Biochemist: The target is a DUF7344 domain-containing protein from Natrialbaceae: MKNEIDDLSPLADAVSGRALDEWLGLLANREMQITLAYLYDHPKTTVNELATAIAGKTAAEEGRIAAESDYDDAYIYLYHSILPRLDDHELLEFDAEEQTVRDVDVPPAIYTVLGIGE

The starting nanobody, numbered sequentially along its chain, is: QVQLQESGGGLVQPGGSLRLSCAASGFTVGSEFMYWVRQAPEKGLEWVSTISAGRGKTYYKDSVKGRFTVSRDNAKNTLYLQMNSLKPEDAAQYYCATDEEGGGFELYRGQGTQVTVSS

The predicted pose of the binder on its target:
Amino acid sequence: MKNEIDDLSPLADAVSGRALDEWLGLLANREMQITLAYLYDHPKTTVNELATAIAGKTAAEEGRIAAESDYDDAYIYLYHSILPRLDDHELLEFDAEEQTVRDVDVPPAIYTVLGIGE
Amino acid sequence: QVQLQESGGGLVQPGGSLRLSCAASGFTVGSEFMYWVRQAPEKGLEWVSTISAGRGKTYYKDSVKGRFTVSRDNAKNTLYLQMNSLKPEDAAQYYCATDEEGGGFELYRGQGTQVTVSS
């Protein structure tokens, strides 16, 4: 993404070799990027808070105010795709029944690749 | 090249059962996250179930948990949704889906199959 992060060795070390291609695909997704940025600052949160963040950021990038449909779309994608993927990779604990996220343990290399936290 | 073909819908009485099938081509079902979603008239798209790539971990909307079971048969490249104890609120057009390349909120889904529940 940025010139300063064109060495992928730290990411490859953090996510095992075969998973690297999968992670590059996931990290190219804008909603995933917004989610990870939010989790960096809010490592204990809810699906509703994350959906609000995605809907608000997405609408702002399109020059508009978020509508209820933006929140509903974000909620669906988070609940059934983004958070299960992060949970499946053991980067957080997603409690689907409570719709909560906790125990966030994202490798620093992922944040570095995305330019988060500096 | 990705194609998804849903089947198995129909008319059933409350409390009945149906099994939906989703024949996939252009990719391997077990290598991708797969979803069941549904849409009732004049309503938005509603997420029903997810099955993860690889390990096949499953997730369900609360209102269907315990009644619906998502599964897959990698040899037939087919995703299934077993629906038991069907209720009138389950009536909808059901789609299997996977993420579109490029991300966002958009899903690639098939044509769908209609489930009708009537007394």

Structural biologist: All structures and binding outcomes here are predictions from modeled complexes, not measurements.

Biochemist: What do the binder mutations S52E and D99G do?

Structural biologist: They are predicted to weaken binding. In the starting binder, S52 in CDR2 rests against target D88, and D99 in CDR3 forms a salt bridge with target R85. The mutant has no reliable placement, but glutamate could repel D88, and glycine cannot keep the bridge.

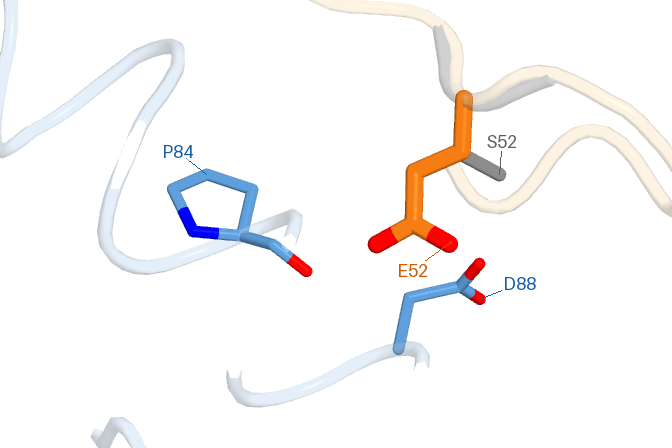
S52E overlaid on the starting pose near target P84 and D88, with the old side chain gray, the new one orange and target residues blue. Dashes in these pictures mark polar contacts in a single prediction; the text counts only contacts that most of the models share.

Biochemist: What about S52T with D99E?

Structural biologist: Predicted binding is stronger, and this mutant becomes the baseline. Binder E99 keeps the bridge to target R85, and also hydrogen-bonds to S81 and lies against Y77. Binder T52 only grazes target P84 and D88, so glutamate's longer reach is a plausible explanation, though neither mutation is tested alone.

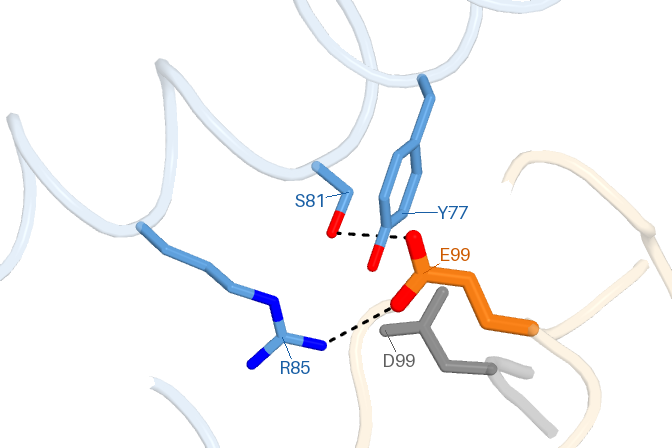
D99E with target Y77, S81 and R85.

Biochemist: And F33Y with K57S?

Structural biologist: That pair is expected to hurt badly. In the baseline, F33 in CDR1 sits against target P84 and R85, while K57 in CDR2 pairs with target D87. The new contacts are uncertain, but serine gives up the charge, and tyrosine adds a hydroxyl where there may be little room.

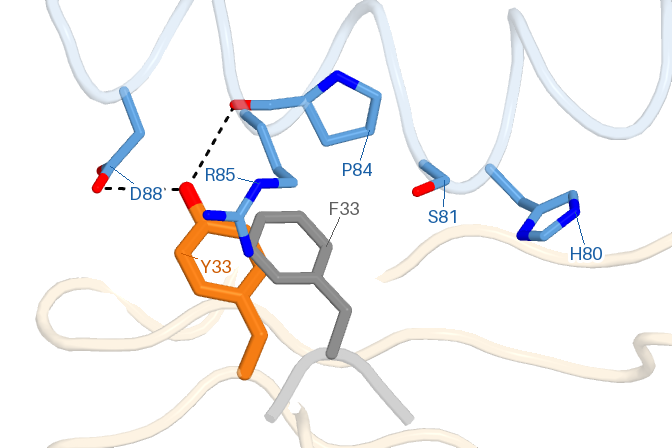
F33Y with target P84, R85 and D88.

Biochemist: How do Y59F and F105V fare?

Structural biologist: Predicted binding is greatly reduced, with no dependable pose. Binder Y59 in CDR2 touches target P84, F94 and A96 and hydrogen-bonds to D87, a bond phenylalanine cannot make. Binder F105 in CDR3 covers target D73 and Y77, which valine may be too short to reach. Either loss could matter.

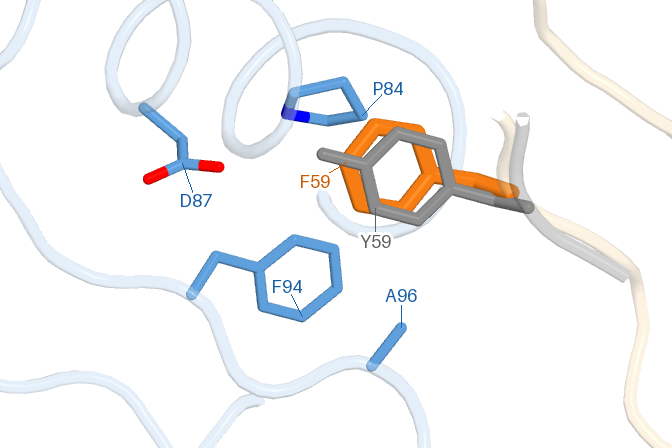
Y59F with target P84, D87, F94 and A96.

Biochemist: What happens with Y35N and E99S?

Structural biologist: They are predicted to diminish binding sharply. In the baseline, Y35 in CDR1 leans on target H80 and hydrogen-bonds to its backbone, while binder E99 engages target Y77, S81 and R85. The mutant's position is unresolved, but both replacements are shorter, and serine has no charge to offer R85.

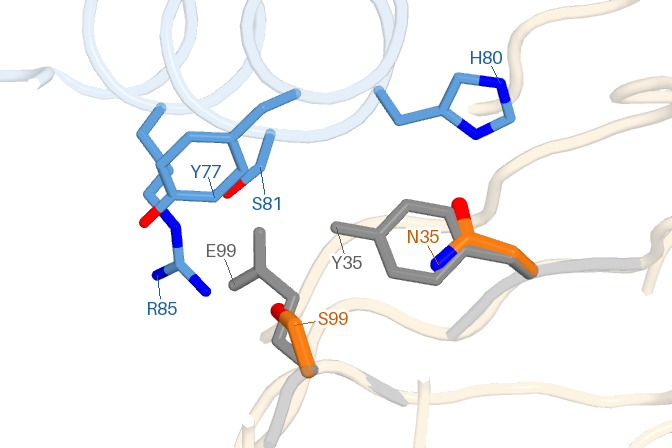
E99S and Y35N overlaid on the baseline pose, with target Y77, H80, S81 and R85.

Biochemist: And the tryptophan pair, E99W and G104W?

Structural biologist: Predicted binding is much weaker, and no convincing complex emerges. E99W removes the acid that pairs with target R85. Binder G104 in CDR3 just brushes target E31 and Y77, so a large ring there might crowd them or restrict the loop's shape.

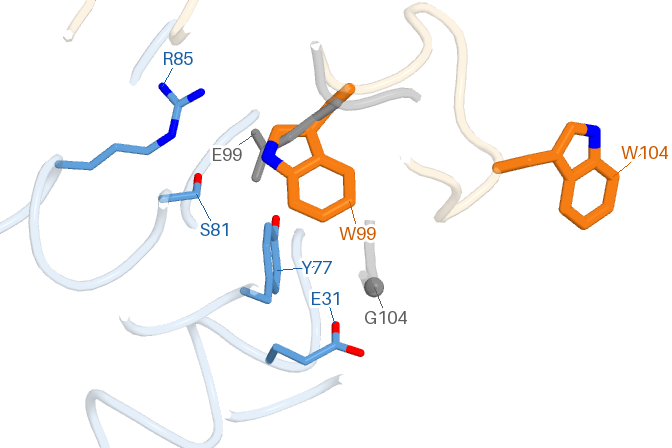
E99W and G104W overlaid on the baseline pose, with target E31, Y77, S81 and R85.

Biochemist: What does F33Y do alongside Y35F?

Structural biologist: The combination is expected to hurt severely. It adds a hydroxyl near target P84 and R85 and removes the one that bonds to the backbone of target H80. The new geometry is unclear. Both mutants carrying F33Y fare poorly, which casts suspicion on it without isolating it.

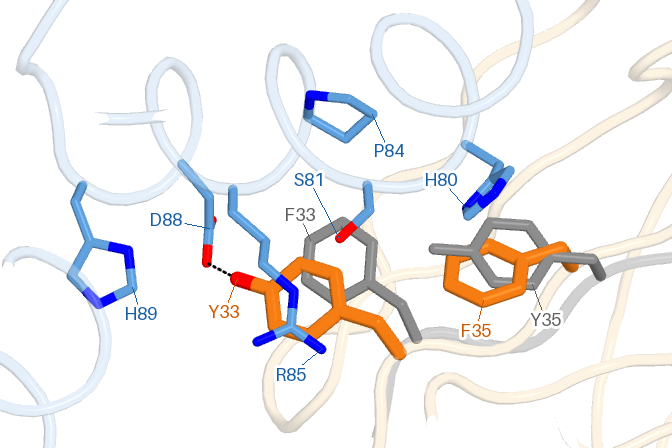
F33Y and Y35F with target H80, S81, P84 and R85.

Biochemist: How about K57Y with G104N?

Structural biologist: They are predicted to weaken binding greatly. Tyrosine cannot replace the salt bridge from binder K57 to target D87, and asparagine may fit poorly where glycine skims target Y77. Without a trustworthy pose, both explanations remain inferences.

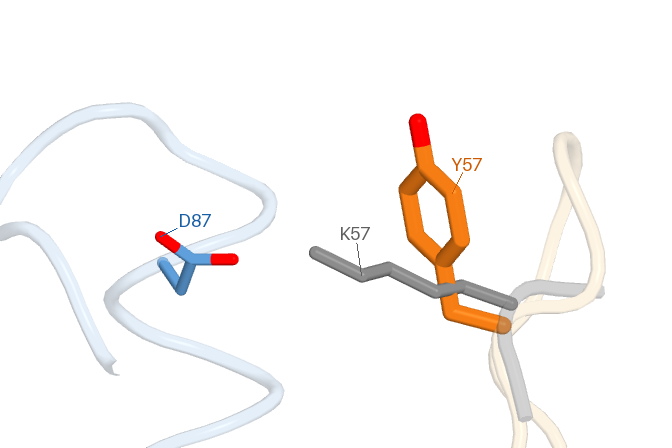
K57Y with target D87.

Biochemist: What comes of F33M with Y59V?

Structural biologist: They are predicted to boost binding greatly, and both join the baseline. Binder M33 lies against target S81 and R85, where phenylalanine meets P84 and R85. Binder V59 touches target Y79 and P84, giving up tyrosine's contacts with F94, A96 and D87. Meanwhile, binder T52 settles against target P84 and D88 and hydrogen-bonds to D88. Replacing rigid rings with a flexible chain and a small one may let the loops seat better, even without the hydrogen bond to D87.

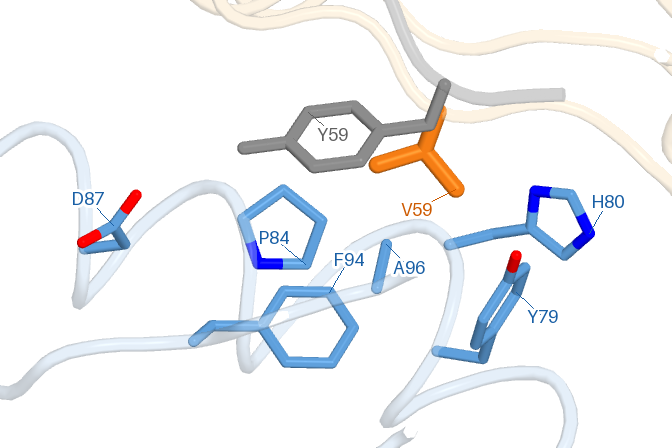
Y59V with target Y79, P84, D87, F94 and A96.

Biochemist: And M33E with V59Y?

Structural biologist: Predicted binding is far weaker, with the arrangement left uncertain. Glutamate might seem a natural partner for target R85, but methionine's contact there may depend on its nonpolar surface. Restoring tyrosine where valine meets target Y79 and P84 could also undo the closer seating.

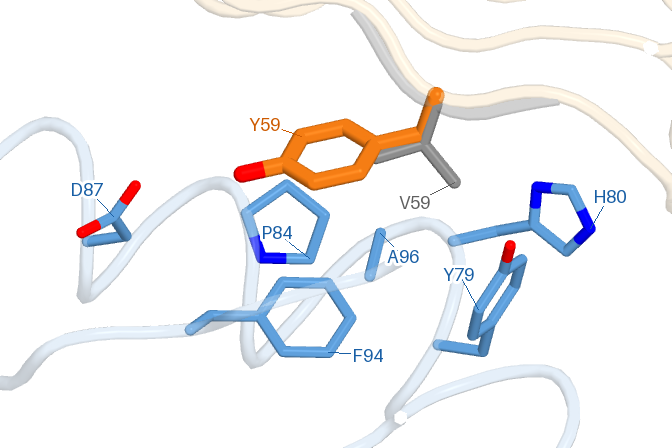
V59Y overlaid on the baseline pose, with target Y79, P84, D87 and F94.

Biochemist: What about Y35N together with K57S?

Structural biologist: These are expected to hurt a great deal. In this baseline, binder Y35 touches and hydrogen-bonds to target S81, while binder K57 bridges to target D87 and bonds to the backbone of F94. The mutant cannot be placed reliably, but the shorter, neutral side chains probably fall short of those partners.

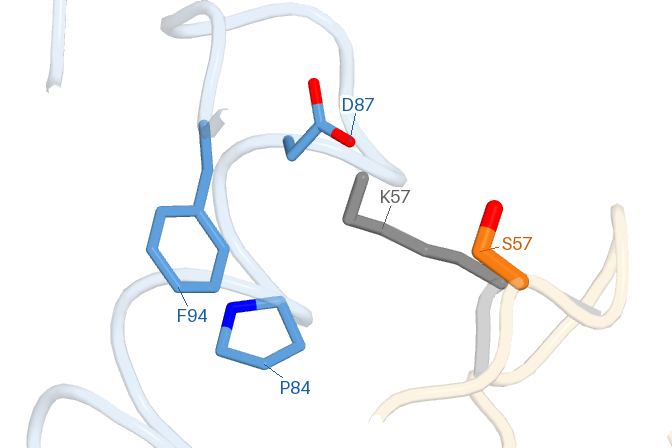
K57S overlaid on the baseline pose, with target P84, D87 and F94.

Biochemist: How do Y35H and T50R compare with the baseline?

Structural biologist: Predicted binding is improved, so both are carried forward. Binder H35 loses tyrosine's bond to target S81 and only skims H80. In CDR2, T50 bonds to the backbone of target H80, whereas R50 reaches the backbone of Y79 and lies along P84.

Elsewhere, binder M33 gains contact with target P84, the backbone of binder G54 bonds to target D88, and framework K65 forms a salt bridge with target E97. In exchange, binder W47, K57 and V59 lose their contacts with target I76, F94 and Y79, respectively. The gain may reflect this broader shift and cannot be assigned to either mutation.

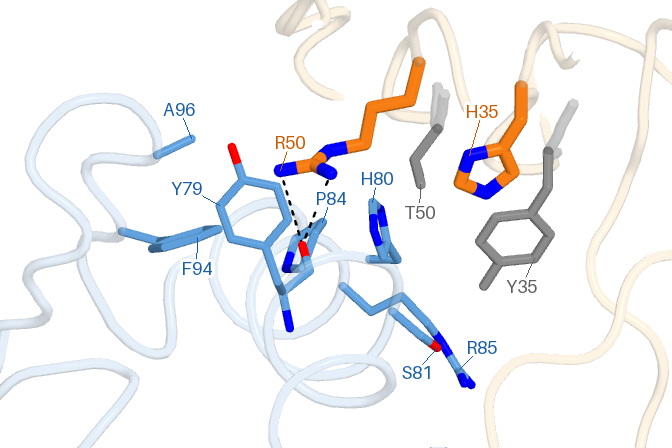
T50R and Y35H with target Y79, H80, S81 and P84.

Biochemist: What does R50T do with G54R?

Structural biologist: Predicted binding is essentially unchanged, and the baseline stays. Binder T50 returns to the backbone of target H80. R54 in CDR2 keeps glycine's backbone bond to target D88 and also rests against that residue. Binder A53, K57 and V59 pick up contacts with target D88, F94 and Y79, respectively, while binder K65 loses target E97 and binder F105 loses target H80. The gains and losses may simply cancel.

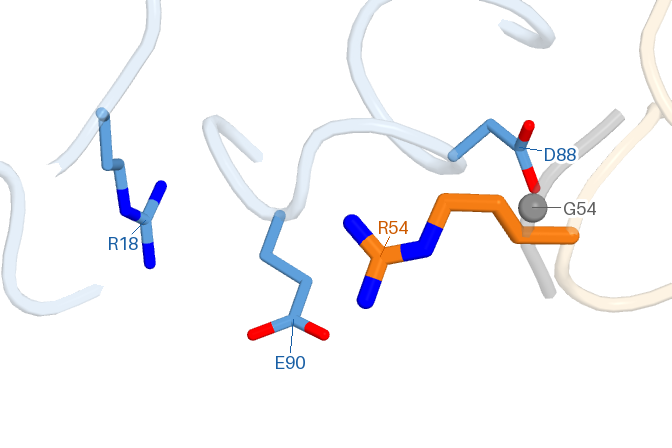
G54R with target R18, D88 and E90.

Biochemist: And M33D with A53V?

Structural biologist: They are predicted to diminish binding steeply, leaving no credible pose. Aspartate puts a short, charged group where methionine covers target P84 and R85, and it could be repelled by nearby D88. Binder A53 in CDR2 makes only glancing contact with D88, and a branched valine might crowd that spot.

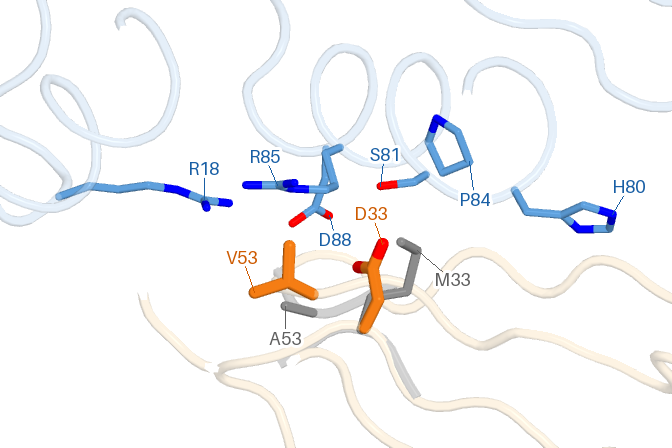
M33D and A53V overlaid on the baseline pose, with target P84, R85 and D88.

Biochemist: What happens with V59I and F105L?

Structural biologist: Predicted binding is sharply reduced, although both positions stay hydrophobic. In the baseline, binder V59 touches target A96, and binder F105 spreads across target I76, Y77 and H80. Leucine lacks that flat aromatic face, and isoleucine adds bulk. With the mutant's placement in doubt, the contacts do not fully explain so large a drop.

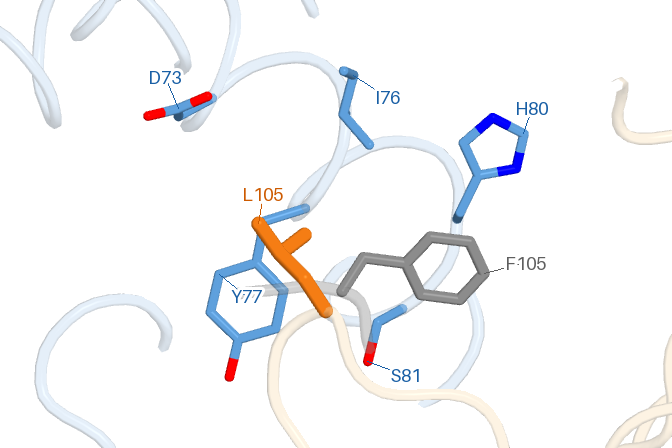
F105L with target I76, Y77 and H80.

Biochemist: How about M33F with R50T?

Structural biologist: This pair is predicted to weaken binding greatly, and no clear pose results. It returns a rigid ring to target P84 and R85 and removes arginine's reach to target Y79. Since R50T is tolerated alongside G54R, M33F is the likelier cause, although G54R may be compensating in that other mutant.

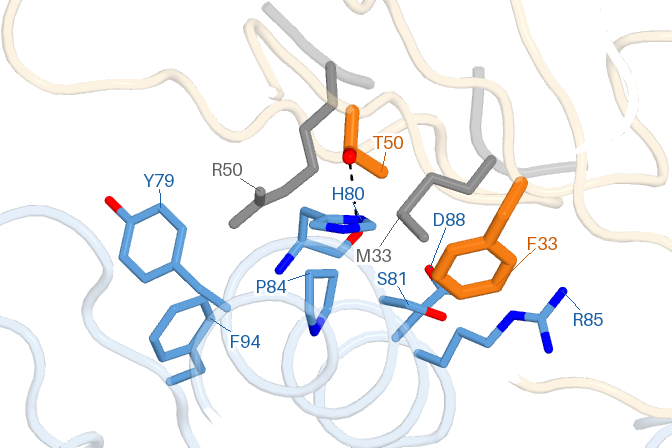
M33F and R50T with target Y79, H80, P84 and R85.

Biochemist: Which design comes out best overall?

Structural biologist: The one carrying F33M, Y35H, T50R, S52T, Y59V and D99E. Its predicted binding is far stronger than the starting nanobody's, and its interface is modeled with confidence.

Its sequence is: QVQLQESGGGLVQPGGSLRLSCAASGFTVGSEMMHWVRQAPEKGLEWVSRITAGRGKTVYKDSVKGRFTVSRDNAKNTLYLQMNSLKPEDAAQYYCATEEEGGGFELYRGQGTQVTVSS

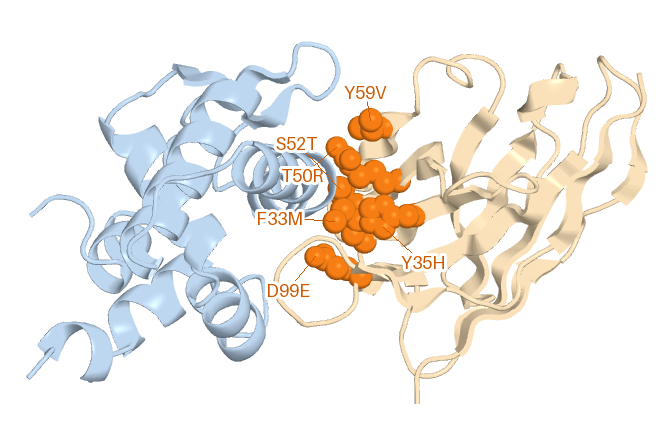
The whole final complex, with the target pale blue, the binder pale orange and side chains that differ from the start as orange spheres.

Biochemist: What does this target want from a binder?

Structural biologist: The predictions favor nonpolar contact along a target helix, flanked by matching charges. Flexible binder M33 covers target P84 and R85, aromatic binder F105 covers target I76, Y77 and H80, and framework W47 also meets H80. A small hydrophobic residue at binder position 59, beside target A96, goes well with M33.

For charges, they favor a long acid at binder position 99, reaching target S81 and R85, and basic residues facing the target's acids: R55 and K57 at target D87, K57 also at target E93, and K65 at target E97. Binder T52 and the backbone of G54 hydrogen-bond to target D88. Binder R50 bonds to the backbone of target Y79, though threonine does about as well when paired with R54.

Because the mutations come in pairs, the cautions are tentative. The predictions disfavor acids or aromatic rings at binder position 33, an acid at 52, asparagine at 35, loss of charge at 57 or 99, larger residues at 104, and smaller aliphatic ones at 105.